The target is a DUF4440 domain-containing protein from the Terrabacteria group.

Target sequence: MGGMTGPDRPAAEAPVSDHDRELILGAATDYIESWLDGDAERMARCLHPDLVKRSVDLTDDGPVVDTISRDDMVDATRAGRGRRYERPYDVDLFDAYGDIATVRVWSSVYMDYLHVGRFGDTWRLVNVLWQRRPGR

Starting nanobody, numbered sequentially rather than by an antibody scheme: QVQLQESGGGLVQAGGSLRLSCVASGRTSSNDFIVWFRQAPGKERKFVAAIQGTFTNYAESVKGRFTISRDNAKNTVHLQMNSLKPEDTAVYYCHSTPGFGFRQYWGKGTQVTVSS

Backbone model:
């Protein structure tokens, strides 16, 4: 044990309270449920204004990155694009450190890796890296 | 590549009707997700209606007055706009996110002006 002074692990160095862990999971839940419901206002509340979603697509010319802005995601949600999908999903908090966290959302069609950040008393999505599940 | 061309806009008296068309060309599918948005000057773009296959969705402000439909033979989506109000005045944009790609394609827009 090298922890005679100060923390030995990231979580001990910058701990995240149980309350904040609930808020992080709440933001991820807002993200997937608002998408499935077509609830643009709920989607907008969980997304930071500078949120960017990215996917990595493999093409014949190699990998490319597609990018979706926060406003694009809100517009797609309002249009009901997510309402066509089955509702079961899993949300799993992988890690939380100080004011940042990593969450996985595994839904019927998508795998989403979220980066969630703390802004005052709220937690909002800042990045999403995602892909469509095979065969879905 | 997908190209979208809107038509059917114009000036109409309140209570009147217009029918907008969005013709899609290029790598298209009858199962593409097609959306009409509108934008009034100085306002943010707002959702109007969407169609994919048998799925349709409408903004609350147009429900019962507007009907979205698709003519697969002509690769054309229509927006039938009835009981038009001055508040419907905007540029109407056709938008597509085809296939499994998530690239967005936008038309250039068509002006709808509803006079009182």
């Amino acid at each position: 044990m090298g922890g005679m002074t100060g923390p030995d692990r990231p979580a001990a160095e910058a701990p995240v309270s149980d309350h904040d862990r609930e808020l992080i999971l709440g933001a991820a839940t807002d993200y997937i449920e608002s998408w499935l419901d077509g609830d643009a206002e709920r989607m907008a509340r969980c997304l930071h204004p500078d949120l960017v979603k990215r996917s990595v697509d493999l093409t014949d010319d190699g990998p490319v990155v597609d990018t979706i802005s926060r406003d694009d995601m809100v517009d797609a949600t309002r249009a009901g694009r997510g309402r066509r999908y089955e509702r079961p999903y899993d949300v799993d908090l992988f890690d939380a450190y100080g004011d940042i966290a990593t969450v996985r959302v595994w839904s019927s069609v998508y795998m989403d890796y979220l980066h969630v950040g703390r802004f005052g008393d709220t937690w909002r999505l800042v990045n999403v890296l995602w892909q469509r599940r095979p065969g879905r | 590549q997908v190209q979208l061309q809107e038509s059917g806009g114009g000036l109409v008296q309140a209570g009147g009707s217009l029918r907008l068309s969005c013709v899609a060309s290029g790598r298209t599918s009858s199962n593409d997700f097609i959306v009409w948005f509108r934008q009034a000057p100085g306002k943010e773009r707002k959702f109007v209606a969407a169609i994919q296959g048998t799925f349709t969705n409408y903004a609350e402000s147009v429900k019962g007055r507007f009907t979205i439909s698709r003519d697969n033979a002509k690769n054309t989506v229509h927006l039938q706009m009835n009981s038009l109000k001055p508040e419907d005045t905007a540029v109407y944009y056709c938008h597509s996110t085809p296939g499994f790609g998530f690239r967005q394609y936008w038309g250039k827009g068509t002006q709808v002006t509803v006079s009182s």

All structures and binding effects described here are computed predictions; none is measured.

Q: Is Asn57Gln, in the binder's CDR2, predicted to weaken the interaction with the target?

A: Yes, greatly. In the starting design, Asn57 hydrogen-bonds to target Arg83 and to the backbone of target Arg78 and Ala79. Glutamine carries the same amide one carbon farther out, which may spoil that geometry, but the variant cannot be placed reliably on the target, so its contacts are unknown. The starting design remains the running best.

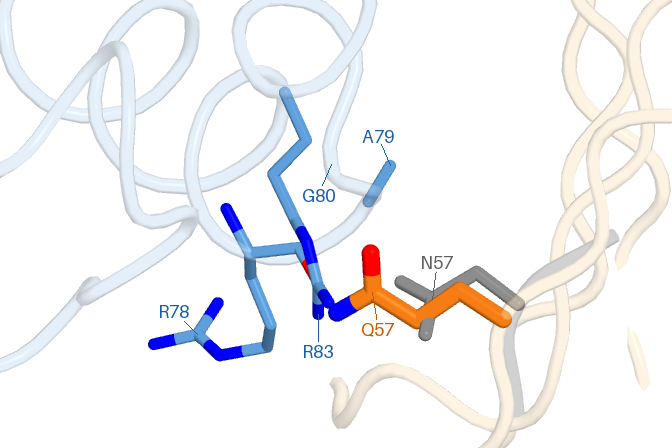
Asn57Gln near target Arg78, Ala79, Gly80 and Arg83, with the old side chain gray, the new one orange and target residues blue. The close-ups each come from a single predicted structure, whose polar contacts are dashed; the text goes by what most predictions agree on, which may be fewer bonds.

Q: Is Phe102Trp, in CDR3, likely to strengthen binding?

A: Yes, the prediction improves. Phe102 rests against target Tyr110 and Trp130. Tryptophan gives up Tyr110, keeps Trp130 and reaches target Trp35, Ile68, Met73, Ala76 and Arg81. Its larger ring probably fills this mostly hydrophobic patch more completely. The change joins the running best.

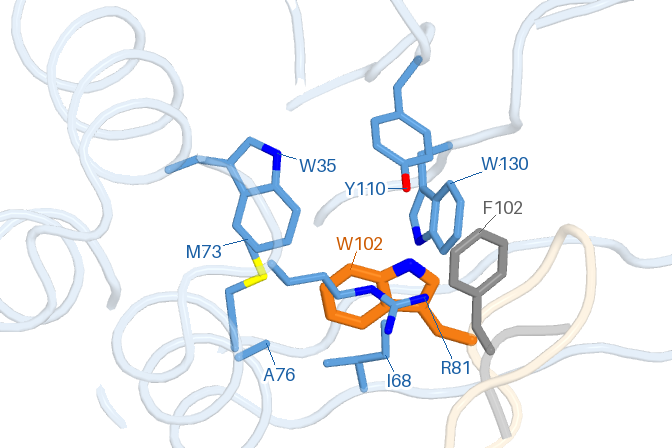
Phe102Trp among target Trp35, Ile68, Met73, Ala76, Arg81, Tyr110 and Trp130.

Q: What is the predicted effect of Gln52Pro + Gly101Met on binding?

A: Negative. In CDR2, Pro52 touches target Gly80 and Arg84 but cannot make glutamine's hydrogen bond to Arg84. In CDR3, Met101 only grazes the target, as glycine does. The lost bond may be the cost, though this round cannot separate the two changes. Neither is kept.

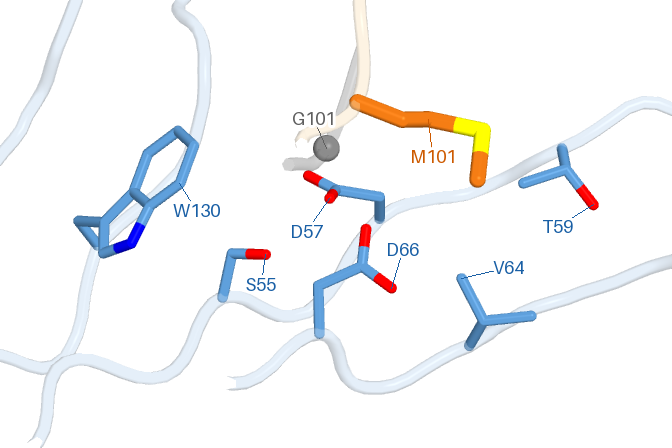
Gly101Met near target Asp57, Thr59, Val64, Asp66 and Trp130.

Q: Is Arg27Ser + Thr97Val + Arg103Gln expected to weaken the interaction?

A: Yes, it is. In CDR3, Val97 still touches target Arg81 but loses threonine's hydrogen bonds to it, and Gln103 gives up a salt bridge to target Asp66. In CDR1, Ser27 loses only a faint contact with target Asp60. The missing polar contacts plausibly explain the result, and the running best stands.

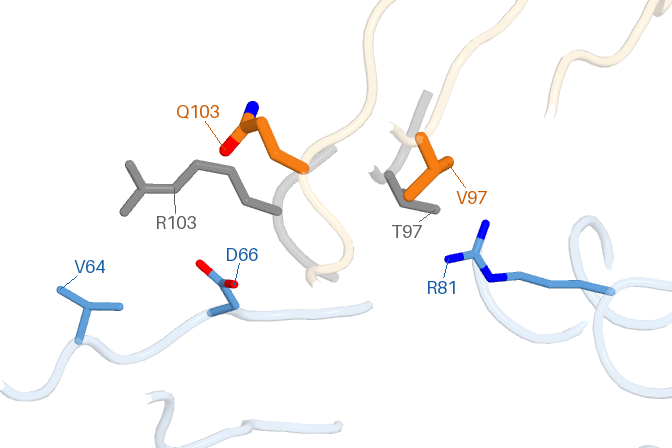
Thr97Val + Arg103Gln with target Val64, Asp66 and Arg81.

Q: Is Phe55Leu + Asn57Ser, in CDR2, likely to strengthen binding?

A: No, it is predicted to weaken it. Phe55 lies against target Gly80, Arg83 and Arg84, whereas leucine merely brushes the arginines. Ser57 keeps the hydrogen bond to the backbone of target Ala79 but loses those to Arg78 and Arg83. Both smaller side chains seem to fall short of their partners, and both are dropped.

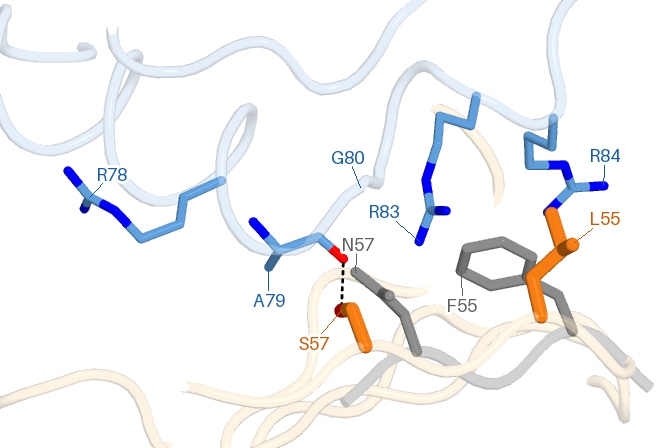
Phe55Leu + Asn57Ser beside target Arg78, Ala79, Gly80, Arg83 and Arg84.

Q: What is the computed effect of Ile34Phe + Thr54Gly + Thr97Leu on binding?

A: Negative. Leu97 replaces threonine's hydrogen bonds to target Arg81 with simple packing, as valine does. Binder positions 34 in CDR1 and 54 in CDR2 make no lasting target contact before or after, though they could influence loop shape. The lost bonds are a possible cause, but no change is isolated, and none is kept.

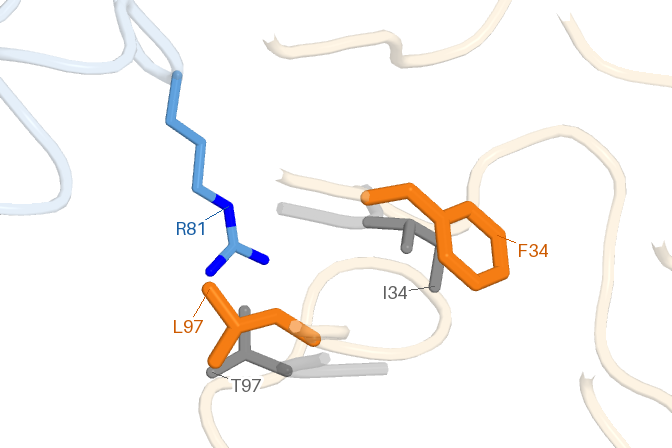
Ile34Phe + Thr97Leu with target Arg81.

Q: Does Gly99Asp + Phe100Tyr, in CDR3, weaken the modelled interaction?

A: No, it is predicted to tighten. Gly99 has no stable contact, while Asp99 makes a backbone hydrogen bond to target Arg132. Tyr100 leans on that arginine just as phenylalanine does, and binder Pro98 and Gly101 gain backbone hydrogen bonds to target Arg81. The loop may sit better, with an acidic residue suiting the nearby arginines. Both changes enter the running best.

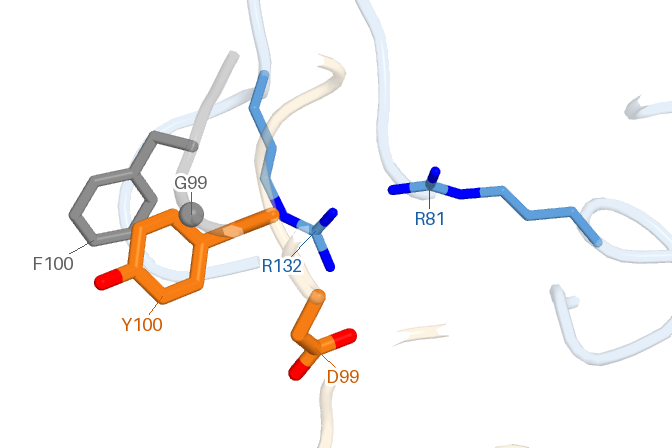
Gly99Asp + Phe100Tyr near target Arg81 and Arg132, with the old binder laid onto the new pose.

Q: Is Arg103Thr likely to strengthen binding?

A: No, the prediction is about neutral. Arginine's salt bridge to target Asp66 gives way to a glancing contact from threonine. That bridge apparently adds little, as is common when water competes for charged groups. The running best retains Arg103.

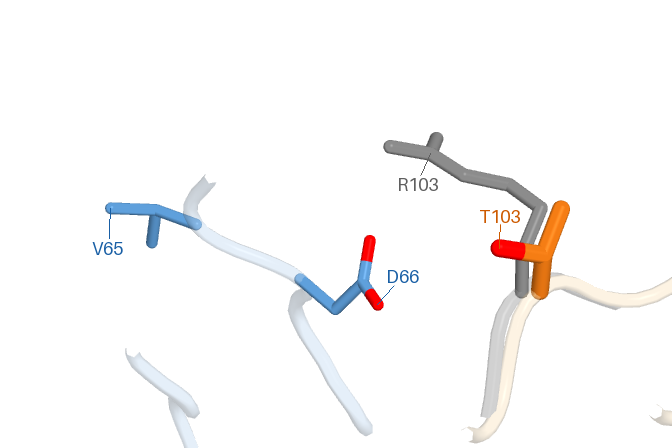
Arg103Thr beside target Val65 and Asp66.

Q: What is the expected effect of Asn57Leu + Tyr100Met + Gln104Lys on binding?

A: Negative, and strongly so. Leu57 has no amide and loses the hydrogen bonds to target Arg78, Ala79 and Arg83. In CDR3, Met100 still meets target Arg132, and Lys104 trades a hydrogen bond with target Asp72 for a salt bridge. The contacts make binder position 57 the chief suspect, though the others may contribute. All three changes are discarded.

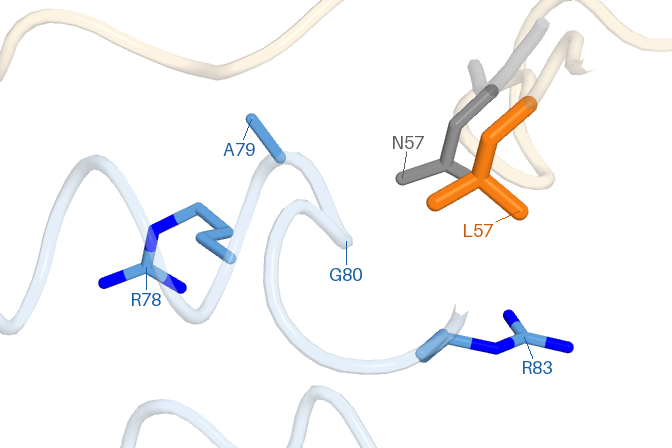
Asn57Leu near target Arg78, Ala79, Gly80 and Arg83.

Q: Is Pro98Glu + Gly101Pro + Gln104Arg, all in CDR3, predicted to weaken the interaction?

A: No, the modelled interaction tightens. Where Gln104 bonds to target Asp72, Arg104 forms a salt bridge with target Asp66 and a hydrogen bond to the backbone of Thr67. Glu98 preserves a backbone bond to target Arg81, while Pro101 exchanges one for packing against target Asp57. Binder Tyr100 also gains contact with target Ser55 and Trp130, although Thr97 loses a hydrogen bond to target Arg81. Proline may stiffen the loop while arginine anchors it, but the credit belongs to the set, which is carried into the running best.

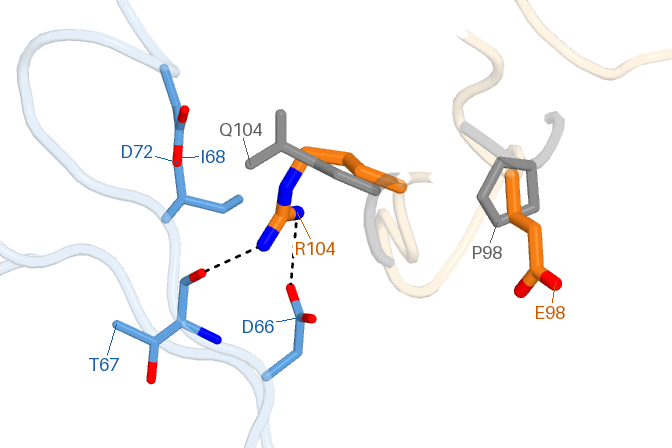
Pro98Glu + Gln104Arg with target Asp66, Thr67, Ile68 and Asp72.

Q: Is Asn57Lys likely to strengthen binding?

A: No, predicted binding is far weaker. Lysine keeps a hydrogen bond to the backbone of target Arg78 but loses those to Ala79 and Arg83, and binder Phe55 also loses touch with target Arg83. A long, positive side chain probably fits poorly beside these arginines. Asn57 stays.

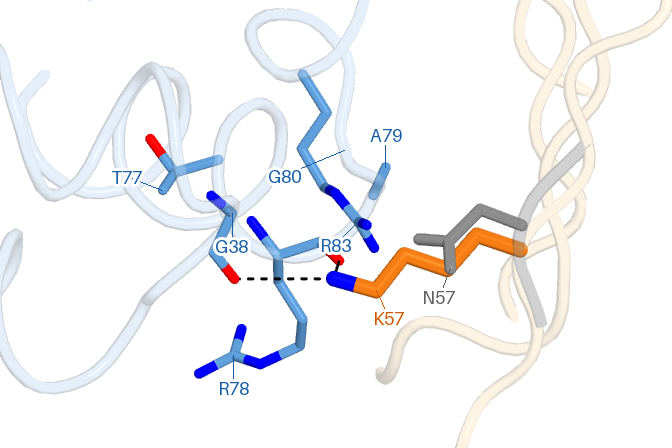
Asn57Lys near target Arg78, Ala79, Gly80 and Arg83.

Q: What is the modelled effect of Tyr100Leu + Arg104Ile on binding?

A: Negative. Tyr100 spans target Ser55, Asp57, Trp130, Gln131 and Arg132 and hydrogen-bonds to Asp57; leucine reaches only Arg132. Ile104 settles against target Asp72, without arginine's bonds to Asp66 and Thr67. Either loss could matter, and new salt bridges from binder Asp99 and Arg103 apparently do not compensate. The running best is unchanged.

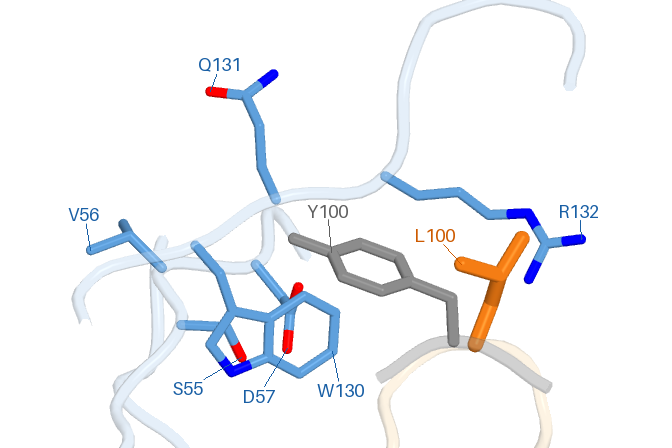
Tyr100Leu against target Ser55, Asp57, Trp130, Gln131 and Arg132.

Q: Does Tyr100Phe weaken the computed interaction?

A: No, it is essentially unaffected. Phenylalanine loses the hydrogen bond to target Asp57 but covers the same surface, which suggests that the ring matters more than the hydroxyl. Tyr100 stays in the running best.

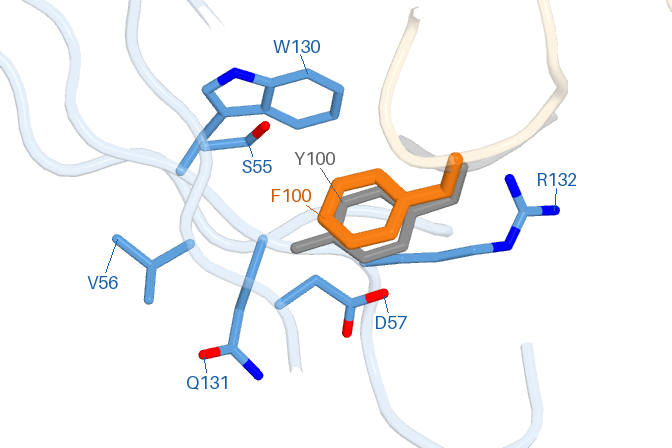
Tyr100Phe against target Ser55, Asp57, Trp130, Gln131 and Arg132.

Q: Is Asn57Phe likely to strengthen binding?

A: No, it is expected to weaken it sharply. The ring contacts target Gly80 and Arg83 but makes none of asparagine's hydrogen bonds, and binder Phe55 loses its contact with those same two residues. Added bulk seems a poor substitute for a well-placed amide, and the change is dropped.

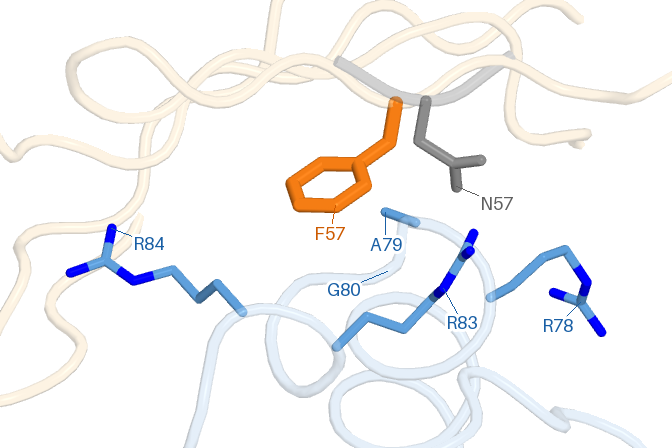
Asn57Phe near target Arg78, Ala79, Gly80, Arg83 and Arg84.

Q: What is the predicted effect of Arg104Leu on binding?

A: Negative. Like isoleucine, leucine rests on target Asp72 and forfeits the salt bridge to Asp66 and the hydrogen bond to Thr67. This round isolates the position, and suggests that the acidic patch prefers arginine's charge and reach to a hydrophobic side chain. Arg104 stays.

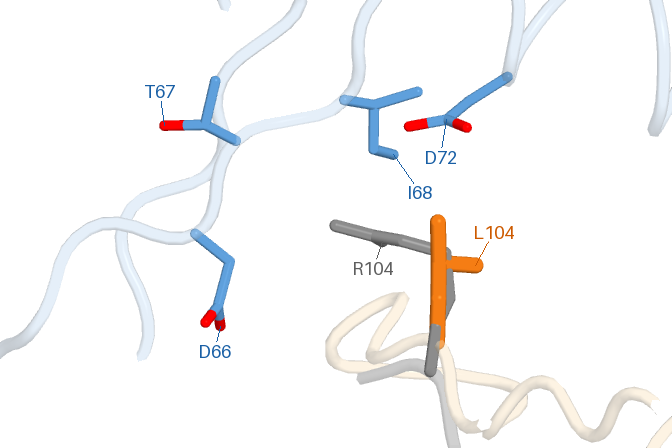
Arg104Leu beside target Asp66, Thr67, Ile68 and Asp72.

Q: Is Phe33Trp + Phe55Ile expected to weaken the interaction?

A: Yes, by a wide margin. In CDR1, Trp33 keeps phenylalanine's contacts with target Ala79 and Arg81 and adds Gly80. Ile55 loses target Gly80 and Arg83 and scarcely reaches Arg84. Removing a flat ring from these arginines may hurt, but the contacts alone do not explain so large a drop, and tryptophan's bulk may share the blame. Neither change is kept.

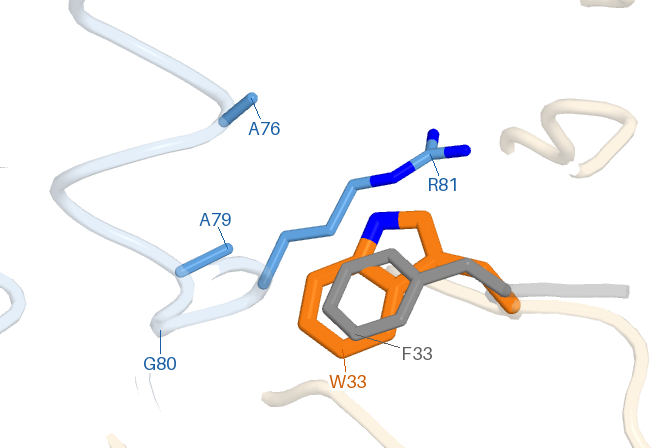
Phe33Trp near target Ala76, Ala79, Gly80 and Arg81.

The best design overall carries Pro98Glu + Gly99Asp + Phe100Tyr + Gly101Pro + Phe102Trp + Gln104Arg, all in CDR3. Its interface is modelled with confidence, and it is predicted to bind far better than the starting design.

Final sequence: QVQLQESGGGLVQAGGSLRLSCVASGRTSSNDFIVWFRQAPGKERKFVAAIQGTFTNYAESVKGRFTISRDNAKNTVHLQMNSLKPEDTAVYYCHSTEDYPWRRYWGKGTQVTVSS

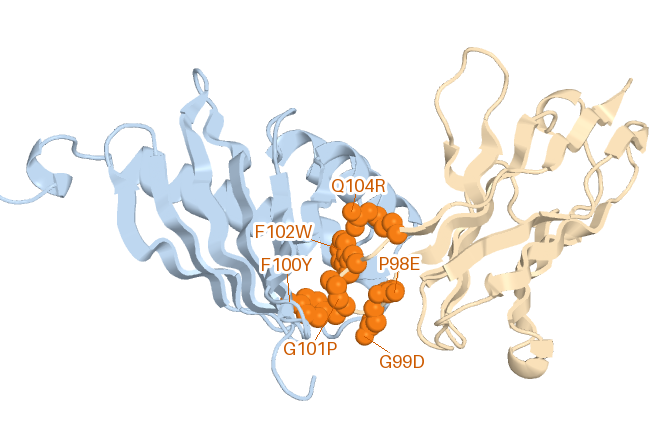
The whole final complex, with the target pale blue, the binder pale orange and side chains that differ from the start as orange spheres.

The predictions favor a binder that holds the target's Arg78 to Arg84 stretch with Asn57, supported by Gln52, Phe33 and Phe55, while framework Phe37 and Phe47 lie along the target's helix at Asp75, Arg78 and Ala79. In CDR3, they favor tryptophan at 102 for the hydrophobic patch, tyrosine or phenylalanine at 100, and arginine at 104 facing target Asp66. Glu98, Asp99 and Pro101 are favored only as parts of combined changes, and position 103 tolerates threonine in the one design where that is tried.

Above all, the predictions argue against replacing Asn57, even with glutamine, and they also disfavor a hydrophobic residue at 104. With less certainty, because these changes come in groups, they discourage aliphatic side chains at binder positions 55, 97 and 100, and proline at 52.